The starting design is a 94-residue minibinder that rests its third and fourth helices against a largely helical face of holo-[acyl-carrier-protein] synthase from Gloeobacterales. However plausible they look, all structures and binding effects here are computed, not measured.

Starting binder: GKKKSKLKKDLLELLDEIEDDEDLSEEDKKYPDQRKAAKKELKSYLKNLEISDDEDIDIDDFFDETMDHMSPGSSFFVFQAFQDLKTKLKKKNQ

Target: MAGQTFLHRIGTDLVHIPRIEGMLERYGKQFLNRVYTEGEQHYCLASKPHRANRLAGRWAAKEAVTKALGTGWRGVGYRDIEVVRLASGEPTICLNGRAVLLVERFGRLDWQVSFSHDREYAVATVSVIGFF

The predicted pose of the binder on its target:
């Protein structure tokens, strides 16, 4: 009899937006290229008044994914966890690069992500479901 | 790439130079306890890091390896430290 394991995890992270603004001010494109994919940069930077909120939300989402997987940053980099926008405009999580190896045994993972911002804080919550 | 022992040494020297808000943004100065804890964690890791075969490593790969051993709460500080190291090494080579 083959046992089937069900993966259902949640992660959340809260980011103080001025910390992201400070990273952008101090390091500029070096910071962006180390943490965010080209697609993420395109979306986040398209709106000047919202860029810090969007970047902070993506940082929070990447941290939240590592919490949901329970691995921390072992074997996964910031750019390996990508927030992508579906045709509907809804965001989701796409794992790439080294992160694919980390989750290989789970087959297809179904991610959901939700963002909120209030004043100086951005929060991201992720959930993941998978069978292996 | 650079020798891993050299990067370790340079990073430890940089951490001794990153004292008490000298190059911080005004927002970073609001989190001294968190920053101090992250610095202590990174220093402890580096001091205990055994290098049996001193091979060349890319600084971004060394960052990824280092982050594998850091708590999530240290992410901002460790990222900052490695970016400052990259900047310092570029100035040294000019």

On binder helix 4, F76 and F79 cover a nonpolar patch around target M23, while Q80, Q83 and D84 meet target Y27. On helix 3, binder D60, F63 and D64 gather around target R34. Below, residues belong to the binder unless marked as the target's, and the incumbent is the best design so far.

## Trial 1: D23R and F76D

Q: Loop residue D23 makes a backbone hydrogen bond to target R26, and F76 lies against target R19, I20, M23 and W59. What do D23R and F76D do together?

A: The pair is predicted to be very harmful, and the start remains the incumbent. No reliable binding pose emerges. Burying a charge in place of the ring is a likely cause, though neither replacement is isolated.

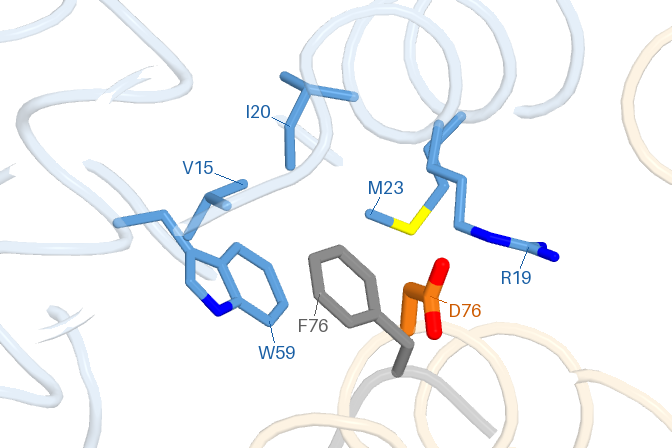
F76D near target V15, R19, I20, M23 and W59, with the old side chain gray, the new one orange and target residues blue. In every panel, a dashed line is a polar contact in that particular model; a bond that most other predictions lack is treated as absent in the text.

## Trial 2: E27L and D60M

Q: Loop residue E27 touches target P18, and D60 forms a salt bridge and a backbone hydrogen bond with target R34. How do E27L and D60M fare?

A: They are predicted to be deleterious and are dropped. The binder's placement becomes uncertain. Losing the salt bridge may matter, but either replacement could be responsible.

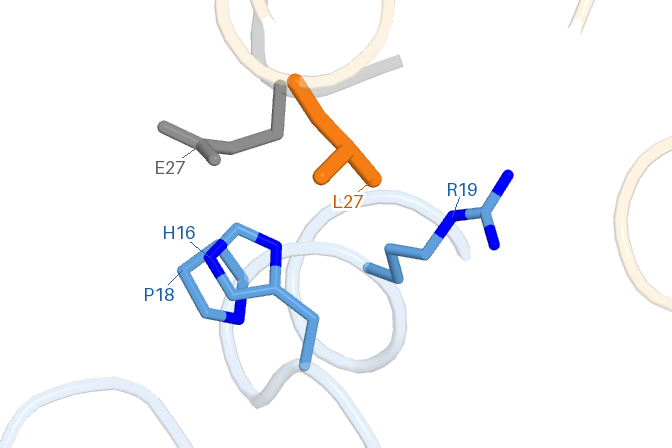
E27L beside target H16, P18 and R19.

## Trial 3: F79D

Q: F79 nestles among target M23, F31, R34 and V35. What follows from F79D?

A: This replacement is predicted to be severely harmful, so F79 stays. The complex cannot be modelled with confidence. Despite the nearby arginine, the patch is probably too oily to repay stripping water from an aspartate.

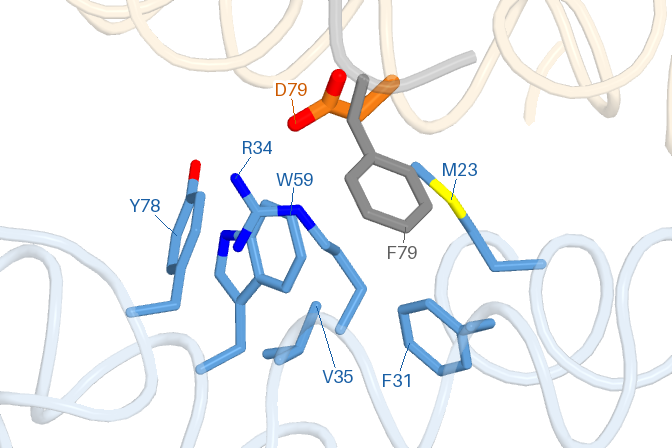
F79D laid onto the earlier design's pose, among target M23, F31, R34 and V35.

## Trial 4: F76A and D84Y

Q: F76 contacts target R19, I20, M23 and W59, while D84 pairs with target R26 and hydrogen-bonds to target Y27. What about F76A with D84Y?

A: The combination is predicted to be strongly deleterious and is set aside. No dependable pose results. Lost nonpolar bulk, a lost salt bridge or both could explain this.

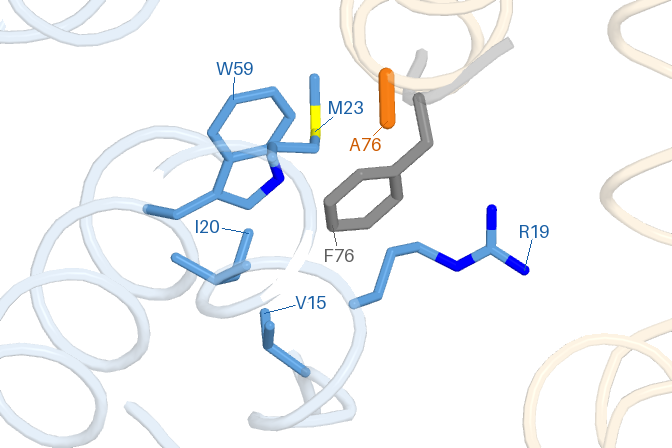
F76A near target V15, R19, I20, M23 and W59.

## Trial 5: F63H

Q: On helix 3, F63 leans on target R34 and Y78. What does F63H do?

A: F63H is predicted to be helpful and enters the incumbent. Histidine still lies against target R34 and adds a hydrogen bond to it, suggesting that a polar ring suits this neighbor. Elsewhere, F79 reaches target Y78 and Q83 gains a backbone hydrogen bond to target Q30.

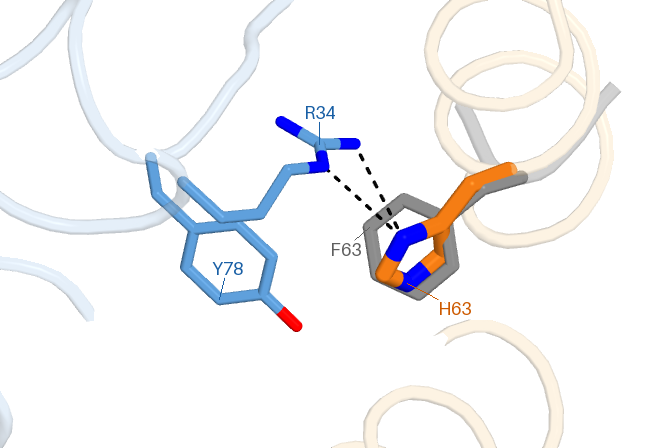
F63H beside target R34 and Y78.

## Trial 6: E27T and D60E

Q: E27 now touches target H16 and P18, hydrogen-bonding to the former, and D60 holds target R34. How do E27T and D60E compare?

A: Together they are predicted to be harmful, and neither is kept. T27 retains its bond to target H16 but trades target P18 for R19. E60 keeps the salt bridge while losing the packing and backbone hydrogen bond. The longer acid may fit less well, though its effect is not isolated.

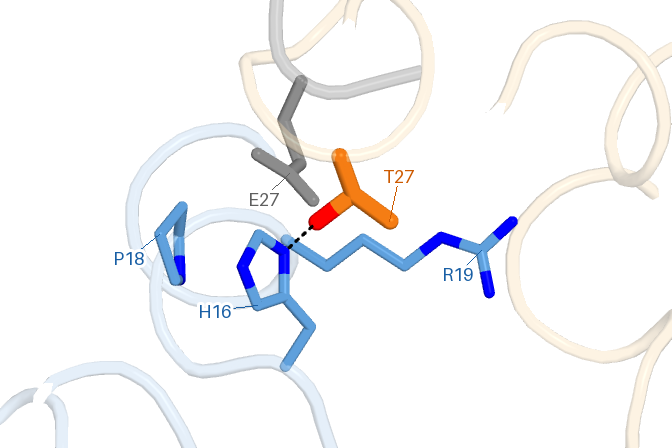
E27T beside target H16, P18 and R19.

## Trial 7: F79D

Q: With H63 present, F79 touches target M23, F31, R34, V35 and Y78. What does F79D do in this setting?

A: Again it is predicted to be highly deleterious, and the incumbent stands. There is no trustworthy pose, consistent with a patch that disfavors buried charge.

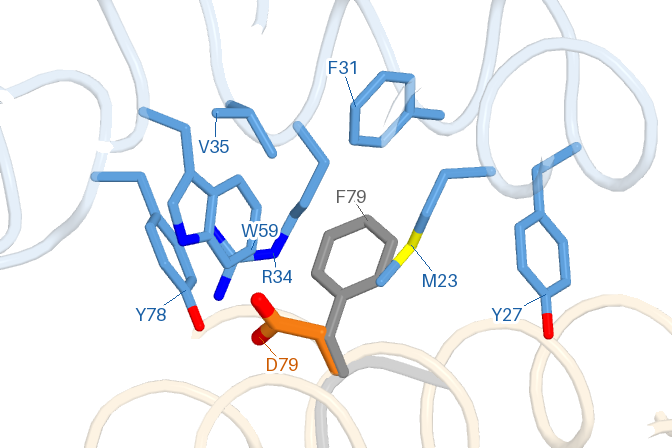
F79D laid onto the earlier design's pose, near target M23, F31, R34, V35 and Y78.

## Trial 8: F79L

Q: F79 fills that same site around target M23, F31 and V35. How does F79L fare?

A: Leucine is predicted to be beneficial and is carried forward. It keeps those contacts, leaves target R34 and Y78, and reaches target W59. H63 gains a hydrogen bond to target Y78, while F76 loses target I20. A branched side chain may fit the hollow better than a flat ring.

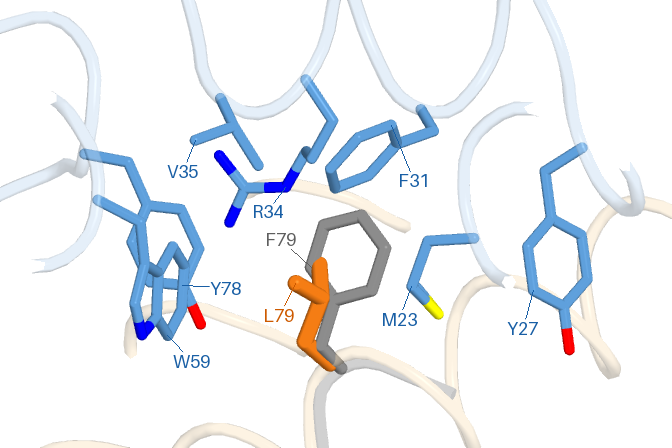
F79L among target M23, F31, V35 and W59.

## Trial 9: L79D and Q83L

Q: L79 contacts target M23, F31, V35 and W59. One turn along, Q83 rests on target Y27 and Q30, hydrogen-bonding to target Q30 and the backbone of target F31. What comes of L79D with Q83L?

A: The pair is predicted to be very harmful and is discarded. No convincing pose remains. Earlier results make aspartate at 79 the suspect, but this trial cannot separate the two.

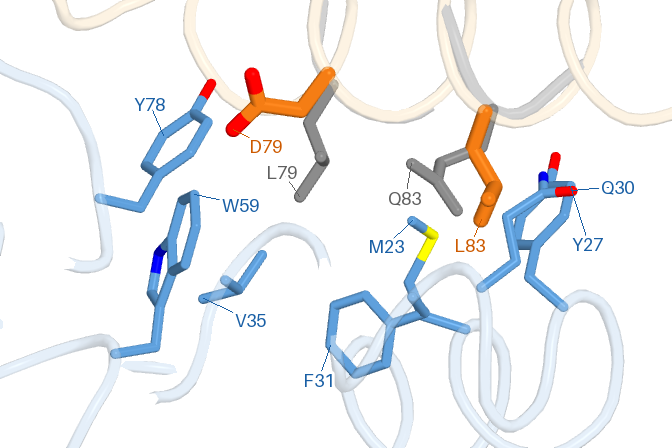
L79D and Q83L laid onto the earlier design's pose, near target M23, Y27, Q30, F31 and W59.

## Trial 10: Q83L

Q: Q83 makes those same contacts with target Y27, Q30 and F31. What does Q83L do alone?

A: By itself it is predicted to be helpful, and it joins the incumbent. L83 gives up the hydrogen bonds and settles against all of those residues. L79 picks up target R34, while H63 loses target Y78. Extending the nonpolar surface apparently outweighs the lost bonds, which also points to L79D as the problem in trial 9.

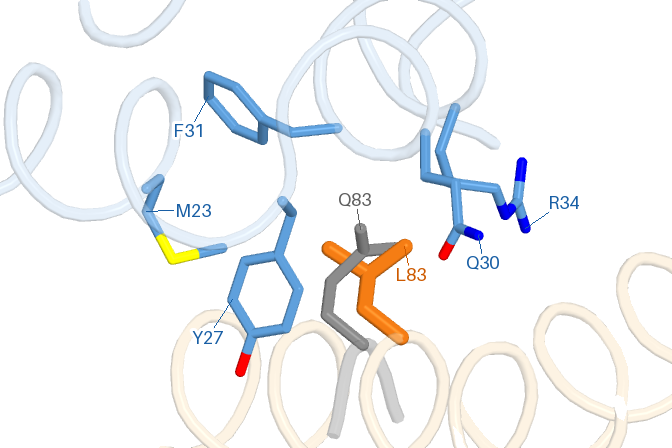
Q83L beside target Y27, Q30 and F31.

## Trial 11: L79A

Q: L79 now meets target M23, F31, R34, V35 and W59. What is the effect of L79A?

A: Alanine is predicted to be deleterious, so leucine stays. A79 only grazes target M23, W59 and Y78. A methyl group is probably too small to fill the site.

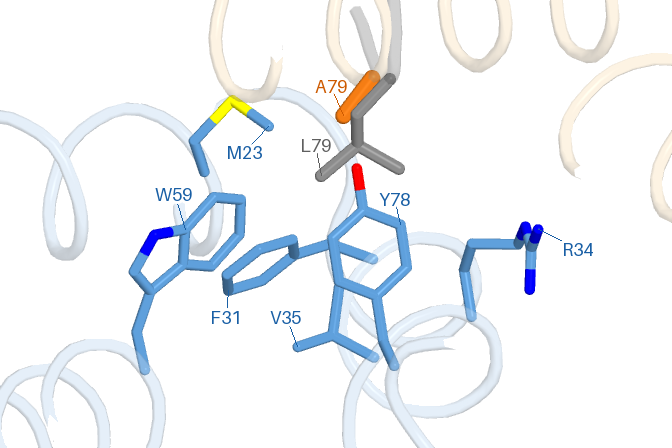
L79A among target M23, F31, V35, W59 and Y78.

## Trial 12: K6E and Q34E

Q: K6 on helix 1 has no lasting target contact, and Q34 on helix 2 just brushes target R19. How do K6E and Q34E fare?

A: They are predicted to be beneficial, and both are kept. E34 forms a salt bridge with target R19, while E6 stays off the interface. The bridge is a plausible reason, but a more negative binder may also suit this arginine-rich face, so neither earns sole credit.

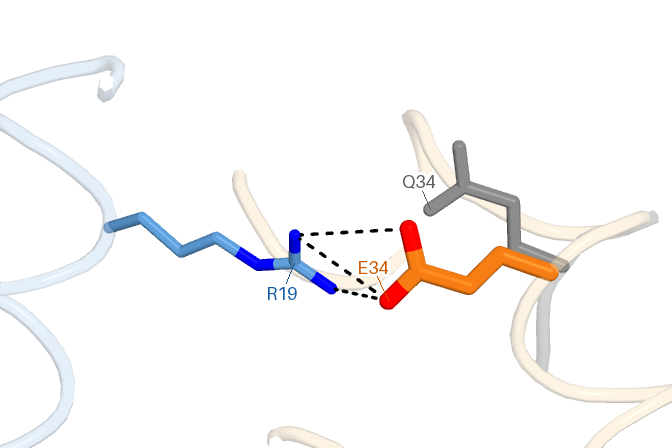
Q34E beside target R19.

## Trial 13: H63F

Q: H63 lies against target R34 and hydrogen-bonds to it. What happens when H63F restores the starting residue?

A: The reversal is predicted to be harmful, and H63 remains. F63 touches target R34 and Y78 without the hydrogen bond, and L79 loses target V35. As in trial 5, the polar ring seems the better partner.

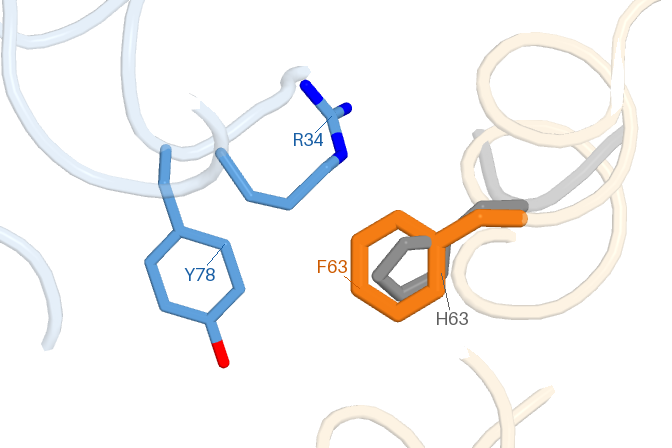
H63F beside target R34 and Y78.

## Trial 14: D10E

Q: D10 on helix 1 makes no persistent target contact. What does D10E do?

A: It is predicted to be neutral, leaving the incumbent unchanged. E10 also sits off the interface and carries the same charge, which likely explains the result.

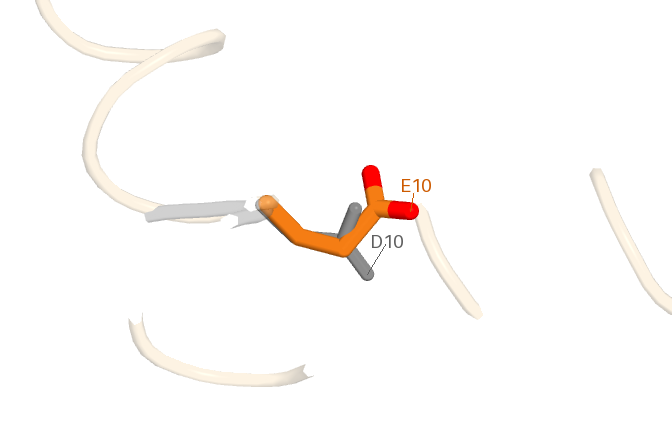
D10E, with no target residue close enough to be drawn.

## Trial 15: D23S

Q: Loop residue D23 now only skims target R26. How does D23S compare?

A: Serine is predicted to be harmless, though it is not adopted. Its contact with target R26 is equally faint, and K86 picks up target Q30. The charge at this peripheral position seems to contribute little.

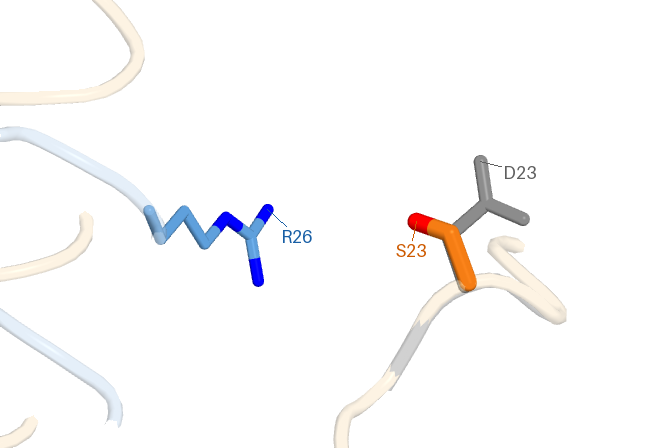
D23S near target R26.

## Trial 16: S75Y

Q: S75 on helix 4 hydrogen-bonds to target E63 and makes a backbone hydrogen bond to target Y78. What follows from S75Y?

A: Tyrosine is predicted to be deleterious, so serine stays. Y75 loses those bonds, lying against target E63 and W73 and hydrogen-bonding to the latter. D68 loses its links to target G75 and R98, which D64 and D61 respectively now contact. The bulky ring may shift helix 3 into a less favorable position.

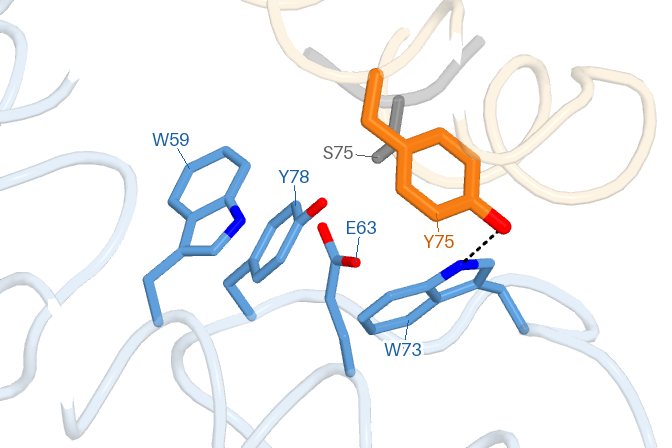
S75Y among target W59, E63, W73 and Y78.

## The final design

The best design carries K6E, Q34E, F63H, F79L and Q83L. Together they are predicted to be highly beneficial relative to the start, and the interface is modelled with confidence.

Final binder: GKKKSELKKDLLELLDEIEDDEDLSEEDKKYPDERKAAKKELKSYLKNLEISDDEDIDIDDFHDETMDHMSPGSSFFVLQAFLDLKTKLKKKNQ

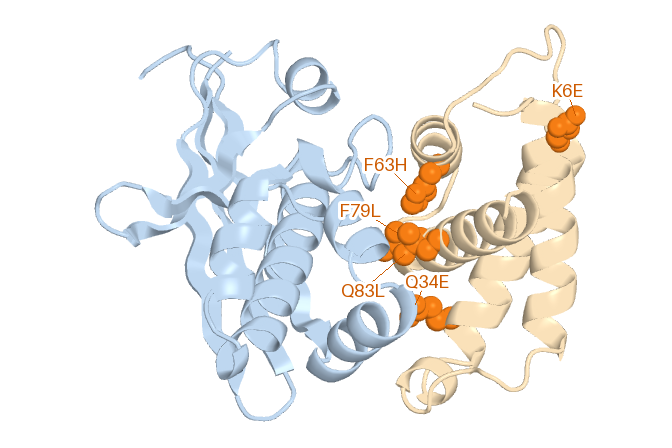
The whole final complex, with the target pale blue, the binder pale orange and side chains that differ from the start as orange spheres.

## What this target wants

The predictions favor a nonpolar stripe on helix 4: F76 against target R19, M23 and W59, leucine at 79 among target M23, F31, V35 and W59, and leucine at 83 against target Y27, Q30 and F31.

Around that stripe they favor polar partners: histidine at 63 for target R34, and a small serine at 75 for target E63. Acids face the arginines, with D60 and D64 at target R34, E34 at target R19, D84 at target R26 and D68 at target R98. Support for these acids and for F76 is less direct, since none is replaced alone.

The predictions argue most strongly against aspartate at 79, and also against alanine there, phenylalanine at 63 and a bulky tyrosine at 75.